The starting design is a 120-residue nanobody directed at the bacterial ribosome-associated translation inhibitor RaiA.

Target sequence: MKLDDIDRVILVKSADVELGSALPQHVRESITRVARKYFGELTAASVYFSHEGPSIRSTFNVQMGSLKMISASSLAPDCYQAFDMALDKAAKQLRRKKRELRDTRPGRPNKLTIPFENPRI

Starting nanobody: ELQLVESGGGLVQAGGSLTVSCAASGDTSRILAMGWSRQAPGKERELVAEIFIGGFTTYADTVKGRFTISRDNAKNTLYLQMNSLKPEDTAMYYCAAITQGRGNSDYNHWGQGTQVTVSG

Residues are numbered sequentially along each chain, not by an antibody scheme. Every structure and binding outcome here is a computer prediction, and none has been measured.

The binder's CDR2 lies against the target's strands: Phe52, Phe56 and Thr58 gather around target Tyr48, Ile53 rests on Ala44, and Glu50 forms a salt bridge with Lys13. From CDR1, Leu32 touches target Val9 and Leu11. In CDR3, Ile98 sits against target Leu11 and Lys13, while Asn104 hydrogen-bonds to Arg28 and the backbone of Ile10.

Each variant is made from the best design so far, called the template.

## R102K and S105T

Do R102K and S105T disrupt the binder's association with the target?

Prediction: No, association is promoted, and both substitutions enter the template. Binder Arg102 holds its positive charge close to target Arg8, whereas lysine, though also positive, only grazes it. Binder Ser105 hydrogen-bonds to the backbone of target Val12; threonine gives this up and brushes Leu11 and Arg28. Reduced repulsion may outweigh the lost bond, but neither substitution is tested alone.

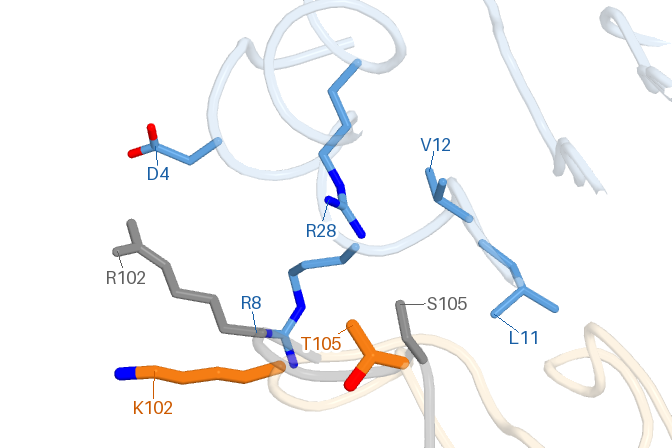
R102K and S105T near target Arg8, Leu11, Val12 and Arg28, with old side chains gray, new ones orange and target residues blue. These views use one predicted model apiece and draw its polar contacts as dashes; the text goes by what most predictions agree on, which may be fewer bonds.

## I98V and T105Y

Would the variant with I98V and T105Y outcompete the template for the target?

Prediction: No, it would plausibly lose by a wide margin. In the template, Ile98 lies against target Leu11 and Lys13, and Thr105 makes only light contact. The variant cannot be placed reliably. Valine may leave a gap or tyrosine may crowd the interface, and their effects cannot be separated.

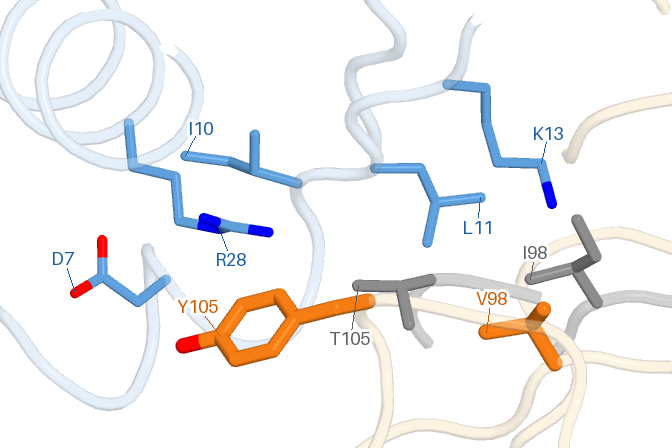
I98V and T105Y with target Asp7, Ile10, Leu11, Lys13 and Arg28.

## F56H

How does the F56H variant stack up against the template on binding?

Prediction: Behind it. Binder Phe56 spans target Tyr48 and Thr59, while histidine keeps only Tyr48. The binder shifts, and its Asn104 gains a hydrogen bond to the backbone of target Asp7. Even so, the smaller, more polar ring seems a poorer cover for this strand surface.

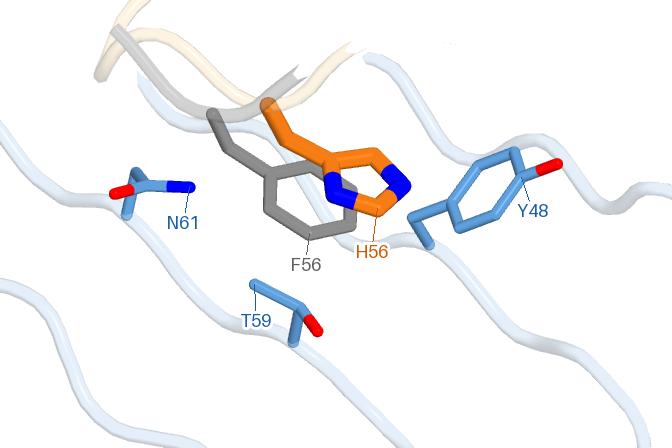
F56H beside target Tyr48, Thr59 and Asn61.

## R30Y and Q100I

Do R30Y and Q100I leave binding unchanged?

Prediction: No, binding drops sharply. Replacing binder Arg30 removes a like charge near target Arg8, but the tyrosine finds no lasting contact. Binder Gln100 touches target Val9 and hydrogen-bonds to the Thr43 backbone; isoleucine meets Arg8 and Val9 but has no polar side chain for that bond. The pose also moves, and binder Ile53 leaves target Ala45 and Ser46. The lost bond may matter, though either substitution could be responsible.

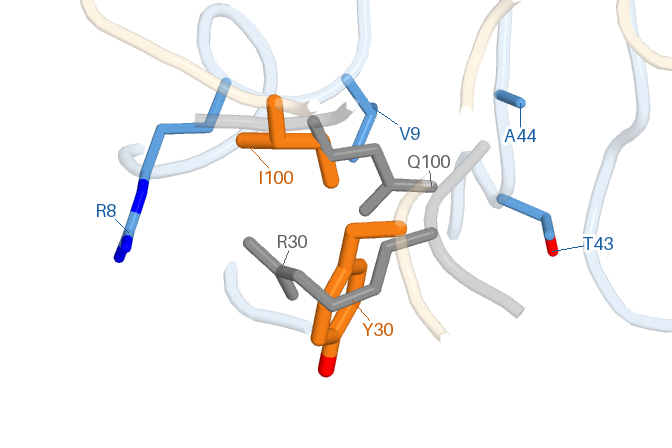
R30Y and Q100I with target Arg8, Val9, Thr43 and Ala44.

## G101E and K102D

Do G101E and K102D compromise binding relative to the template?

Prediction: Yes, they compromise it. Binder Gly101 shares a backbone-to-backbone hydrogen bond with target Arg8, which disappears with glutamate. Aspartate at 102 only skims Arg8, as lysine does. Acidic residues beside an arginine look attractive, yet neither forms a salt bridge, so the lost bond appears to go uncompensated. Binder Ile53 also loses touch with target Ser46.

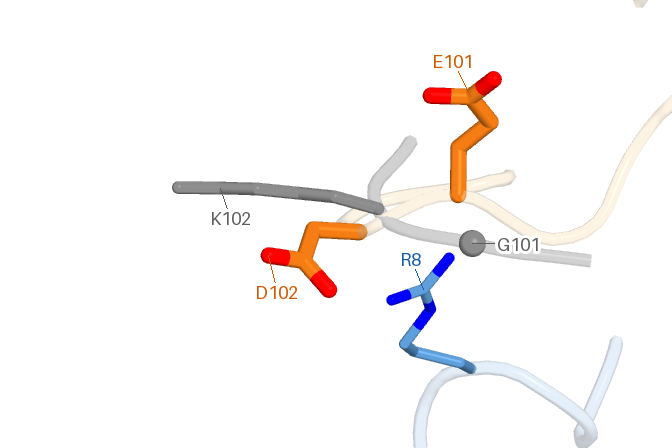
G101E and K102D beside target Arg8.

## T58N

Does T58N disrupt the binder's association with the target?

Prediction: Yes, association is weakened. Binder Thr58 rests against target Tyr48, and asparagine exchanges that packing for a hydrogen bond to the same residue. A polar group must shed water to make such a bond, so it may be worth less than threonine's compact fit.

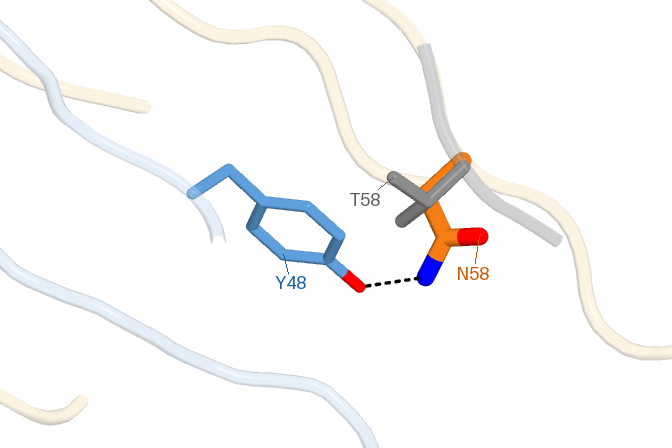
T58N next to target Tyr48.

## F52I

Would the F52I variant outcompete the template for the target?

Prediction: No, it would plausibly lose. Binder Phe52 reaches target Leu11, Lys13 and Tyr48. Isoleucine keeps Leu11 and Tyr48 but misses Lys13, and neighbouring Ile53 loses target Ala45. Both side chains are hydrophobic, which suggests that the ring's breadth matters.

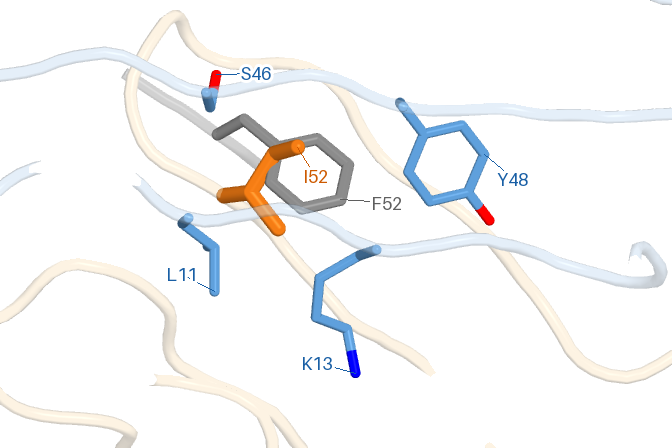
F52I among target Leu11, Lys13, Ser46 and Tyr48.

## Y107R

How does the Y107R variant compare with the template on binding?

Prediction: Far behind it. Binder Tyr107 lies against target Lys13, and with arginine no dependable pose emerges. A likely reason is that an aromatic surface suited to lysine's hydrocarbon stem gives way to a charge that repels its tip.

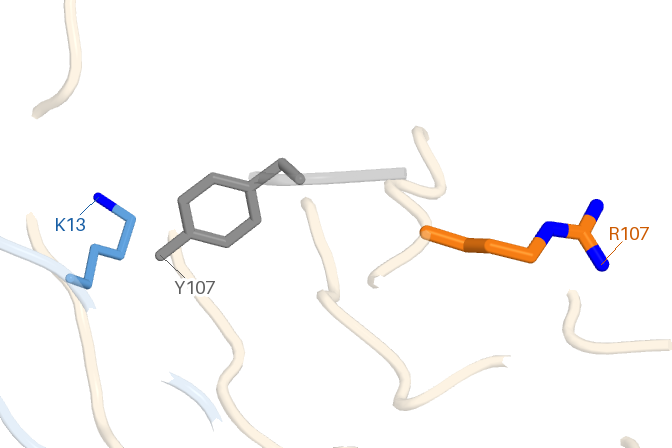
Y107R near target Lys13, with the variant laid onto the template's pose.

## G54A

Does G54A leave binding unchanged?

Prediction: No, binding goes down. Binder Gly54 scarcely reaches target Asn61 and Met69. Alanine settles against both, while binder Ile53 loses target Ala45 and Ser46. The added methyl may give too little in return, since it takes over neither lost contact.

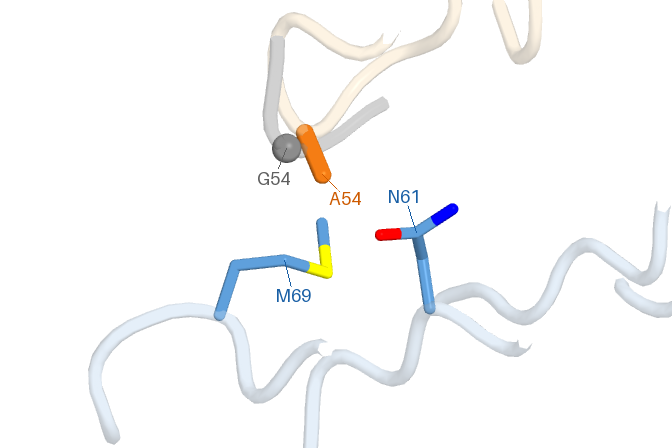
G54A beside target Asn61 and Met69.

## T58I

Does T58I compromise binding relative to the template?

Prediction: Yes, it does. Isoleucine leans on target Tyr48 as threonine does, but binder Ile53 parts from target Ala45 and Ser46. The contact at position 58 does not itself explain the decline. Since asparagine also falls short, threonine's small size may be what suits the site.

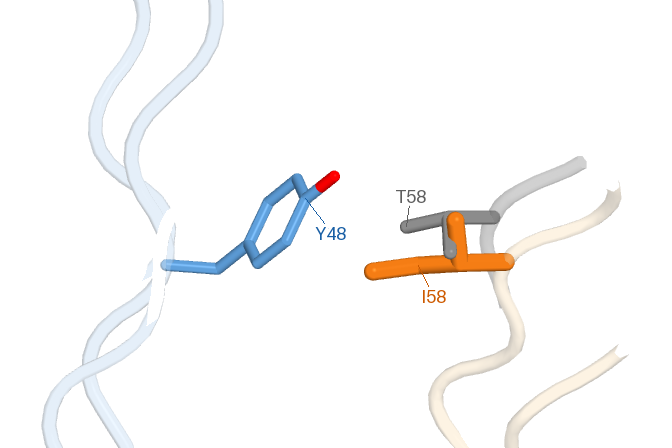
T58I next to target Tyr48.

## G101A and Y107K

Do G101A and Y107K disrupt the binder's association with the target?

Prediction: Yes, severely. The template's Gly101 bonds to the backbone of target Arg8 and its Tyr107 rests on Lys13, whereas the variant has no trustworthy placement. Lysine could repel target Lys13, echoing Y107R, and alanine could strain the loop, but the share of each is unknown.

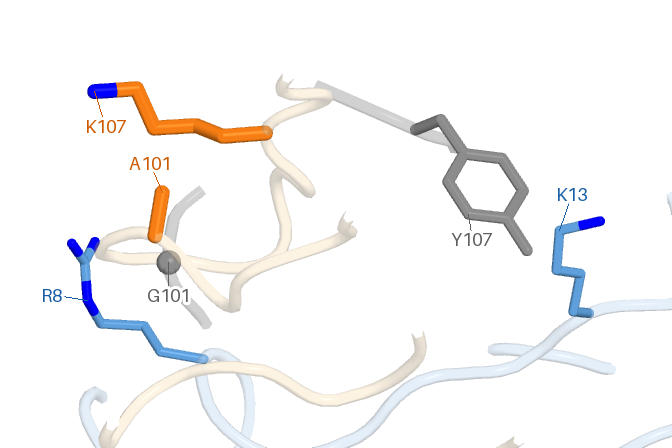
G101A and Y107K near target Arg8 and Lys13, with the variant laid onto the template's pose.

## T105N

Would the T105N variant outcompete the template for the target?

Prediction: No, the template would plausibly win. Binder Thr105 only brushes target Leu11 and Arg28. Asparagine sits against Leu11 and restores the hydrogen bond to the Val12 backbone, while binder Ile53 loses target Ser46. The local contacts look richer and do not account for the result.

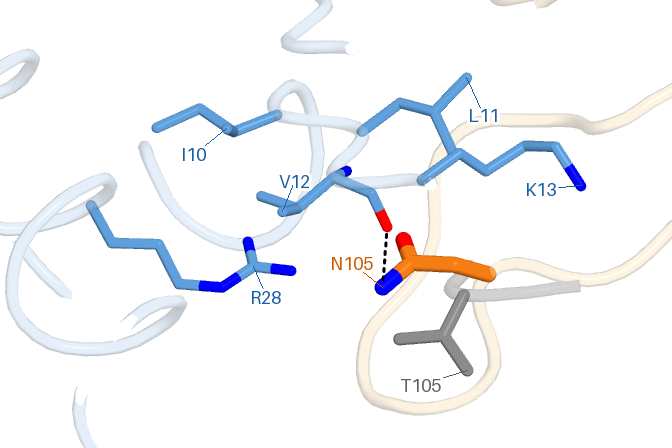
T105N with target Ile10, Leu11, Val12, Lys13 and Arg28.

## G101Y

How does the G101Y variant stack up against the template on binding?

Prediction: A long way behind. Binder Gly101 brings its backbone close enough to bond with that of target Arg8, and tyrosine leaves the binder without a convincing pose. This substitution stands alone, supporting the inference that the close approach needs glycine's small size or backbone freedom.

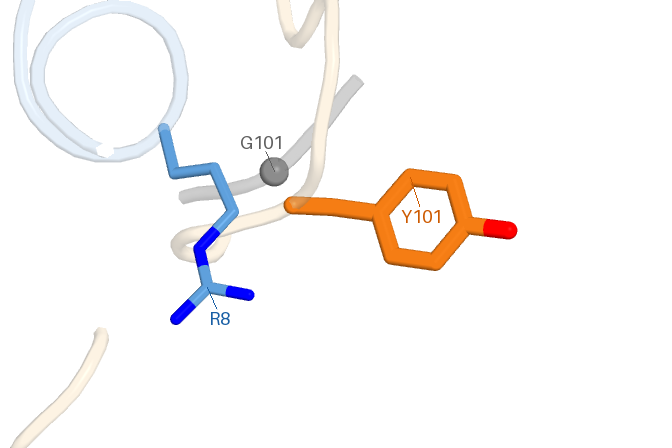
G101Y beside target Arg8.

## Q100F

Does Q100F leave binding unchanged?

Prediction: No, binding falls steeply. The template's Gln100 contacts target Val9 and bonds to the Thr43 backbone, but the phenylalanine variant cannot be positioned with confidence. Together with the variant containing Q100I, this suggests that a flexible polar side chain fits better than a bulky hydrophobic one.

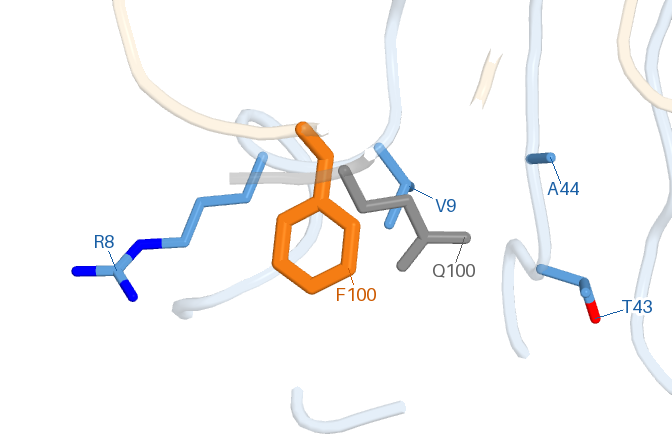
Q100F with target Arg8, Val9, Thr43 and Ala44.

## G54T

Does G54T compromise binding relative to the template?

Prediction: No, it is an improvement, and G54T joins the template. Where glycine hardly touches target Asn61 and Met69, binder Thr54 nestles against both, extends to Ala44, Ala45 and Ser46, and hydrogen-bonds to Ser46. The backbone of binder Gly103 also gains a hydrogen bond to target Arg28. Binder Ile53 gives up target Ala45, Ser46 and Met69, but threonine covers them itself. That coverage and the hydroxyl probably explain why it helps where alanine does not.

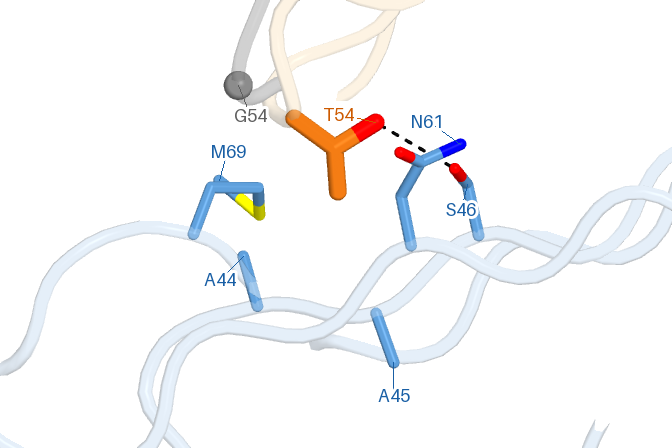
G54T among target Ala44, Ala45, Ser46, Asn61 and Met69, with the old binder laid onto the new pose.

## What the target asks of a binder

The best design overall carries G54T, R102K and S105T. It is predicted to bind far better than the starting nanobody, with a confidently modelled interface.

Final sequence: ELQLVESGGGLVQAGGSLTVSCAASGDTSRILAMGWSRQAPGKERELVAEIFITGFTTYADTVKGRFTISRDNAKNTLYLQMNSLKPEDTAMYYCAAITQGKGNTDYNHWGQGTQVTVSG

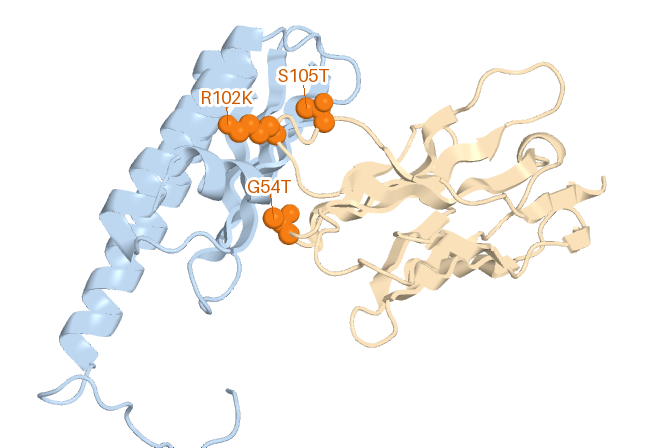
The whole final complex, with the target pale blue, the binder pale orange and the side chains changed by G54T, R102K and S105T as orange spheres.

The predictions favor broad nonpolar cover over target Leu11, Lys13 and Tyr48, supplied by binder Phe52 and Phe56, probably with help from Ile98. Binder Glu50 pairs with the charge of target Lys13, though it is never varied. Threonine is preferred at binder position 58, against target Tyr48, and at 54, where it combines close packing with a hydrogen bond to target Ser46.

In CDR3, the predictions favor glycine at 101, glutamine at 100 and tyrosine at 107, although in the final pose Gln100 rests on target Arg8 and Tyr107 is not among the main contacts. Binder Gly103 and Asn104 supply hydrogen bonds to target Arg28 and the Ile10 backbone, respectively. Lys102 and Thr105 are favored as a pair.

The predictions argue against bulk at binder position 101, hydrophobic replacements at 100, positive charge at 107 and smaller substitutes for the CDR2 phenylalanines. An added hydrogen bond or contact is not enough by itself, as T58N, T105N and G54A show, so each should be weighed against what the interface gives up.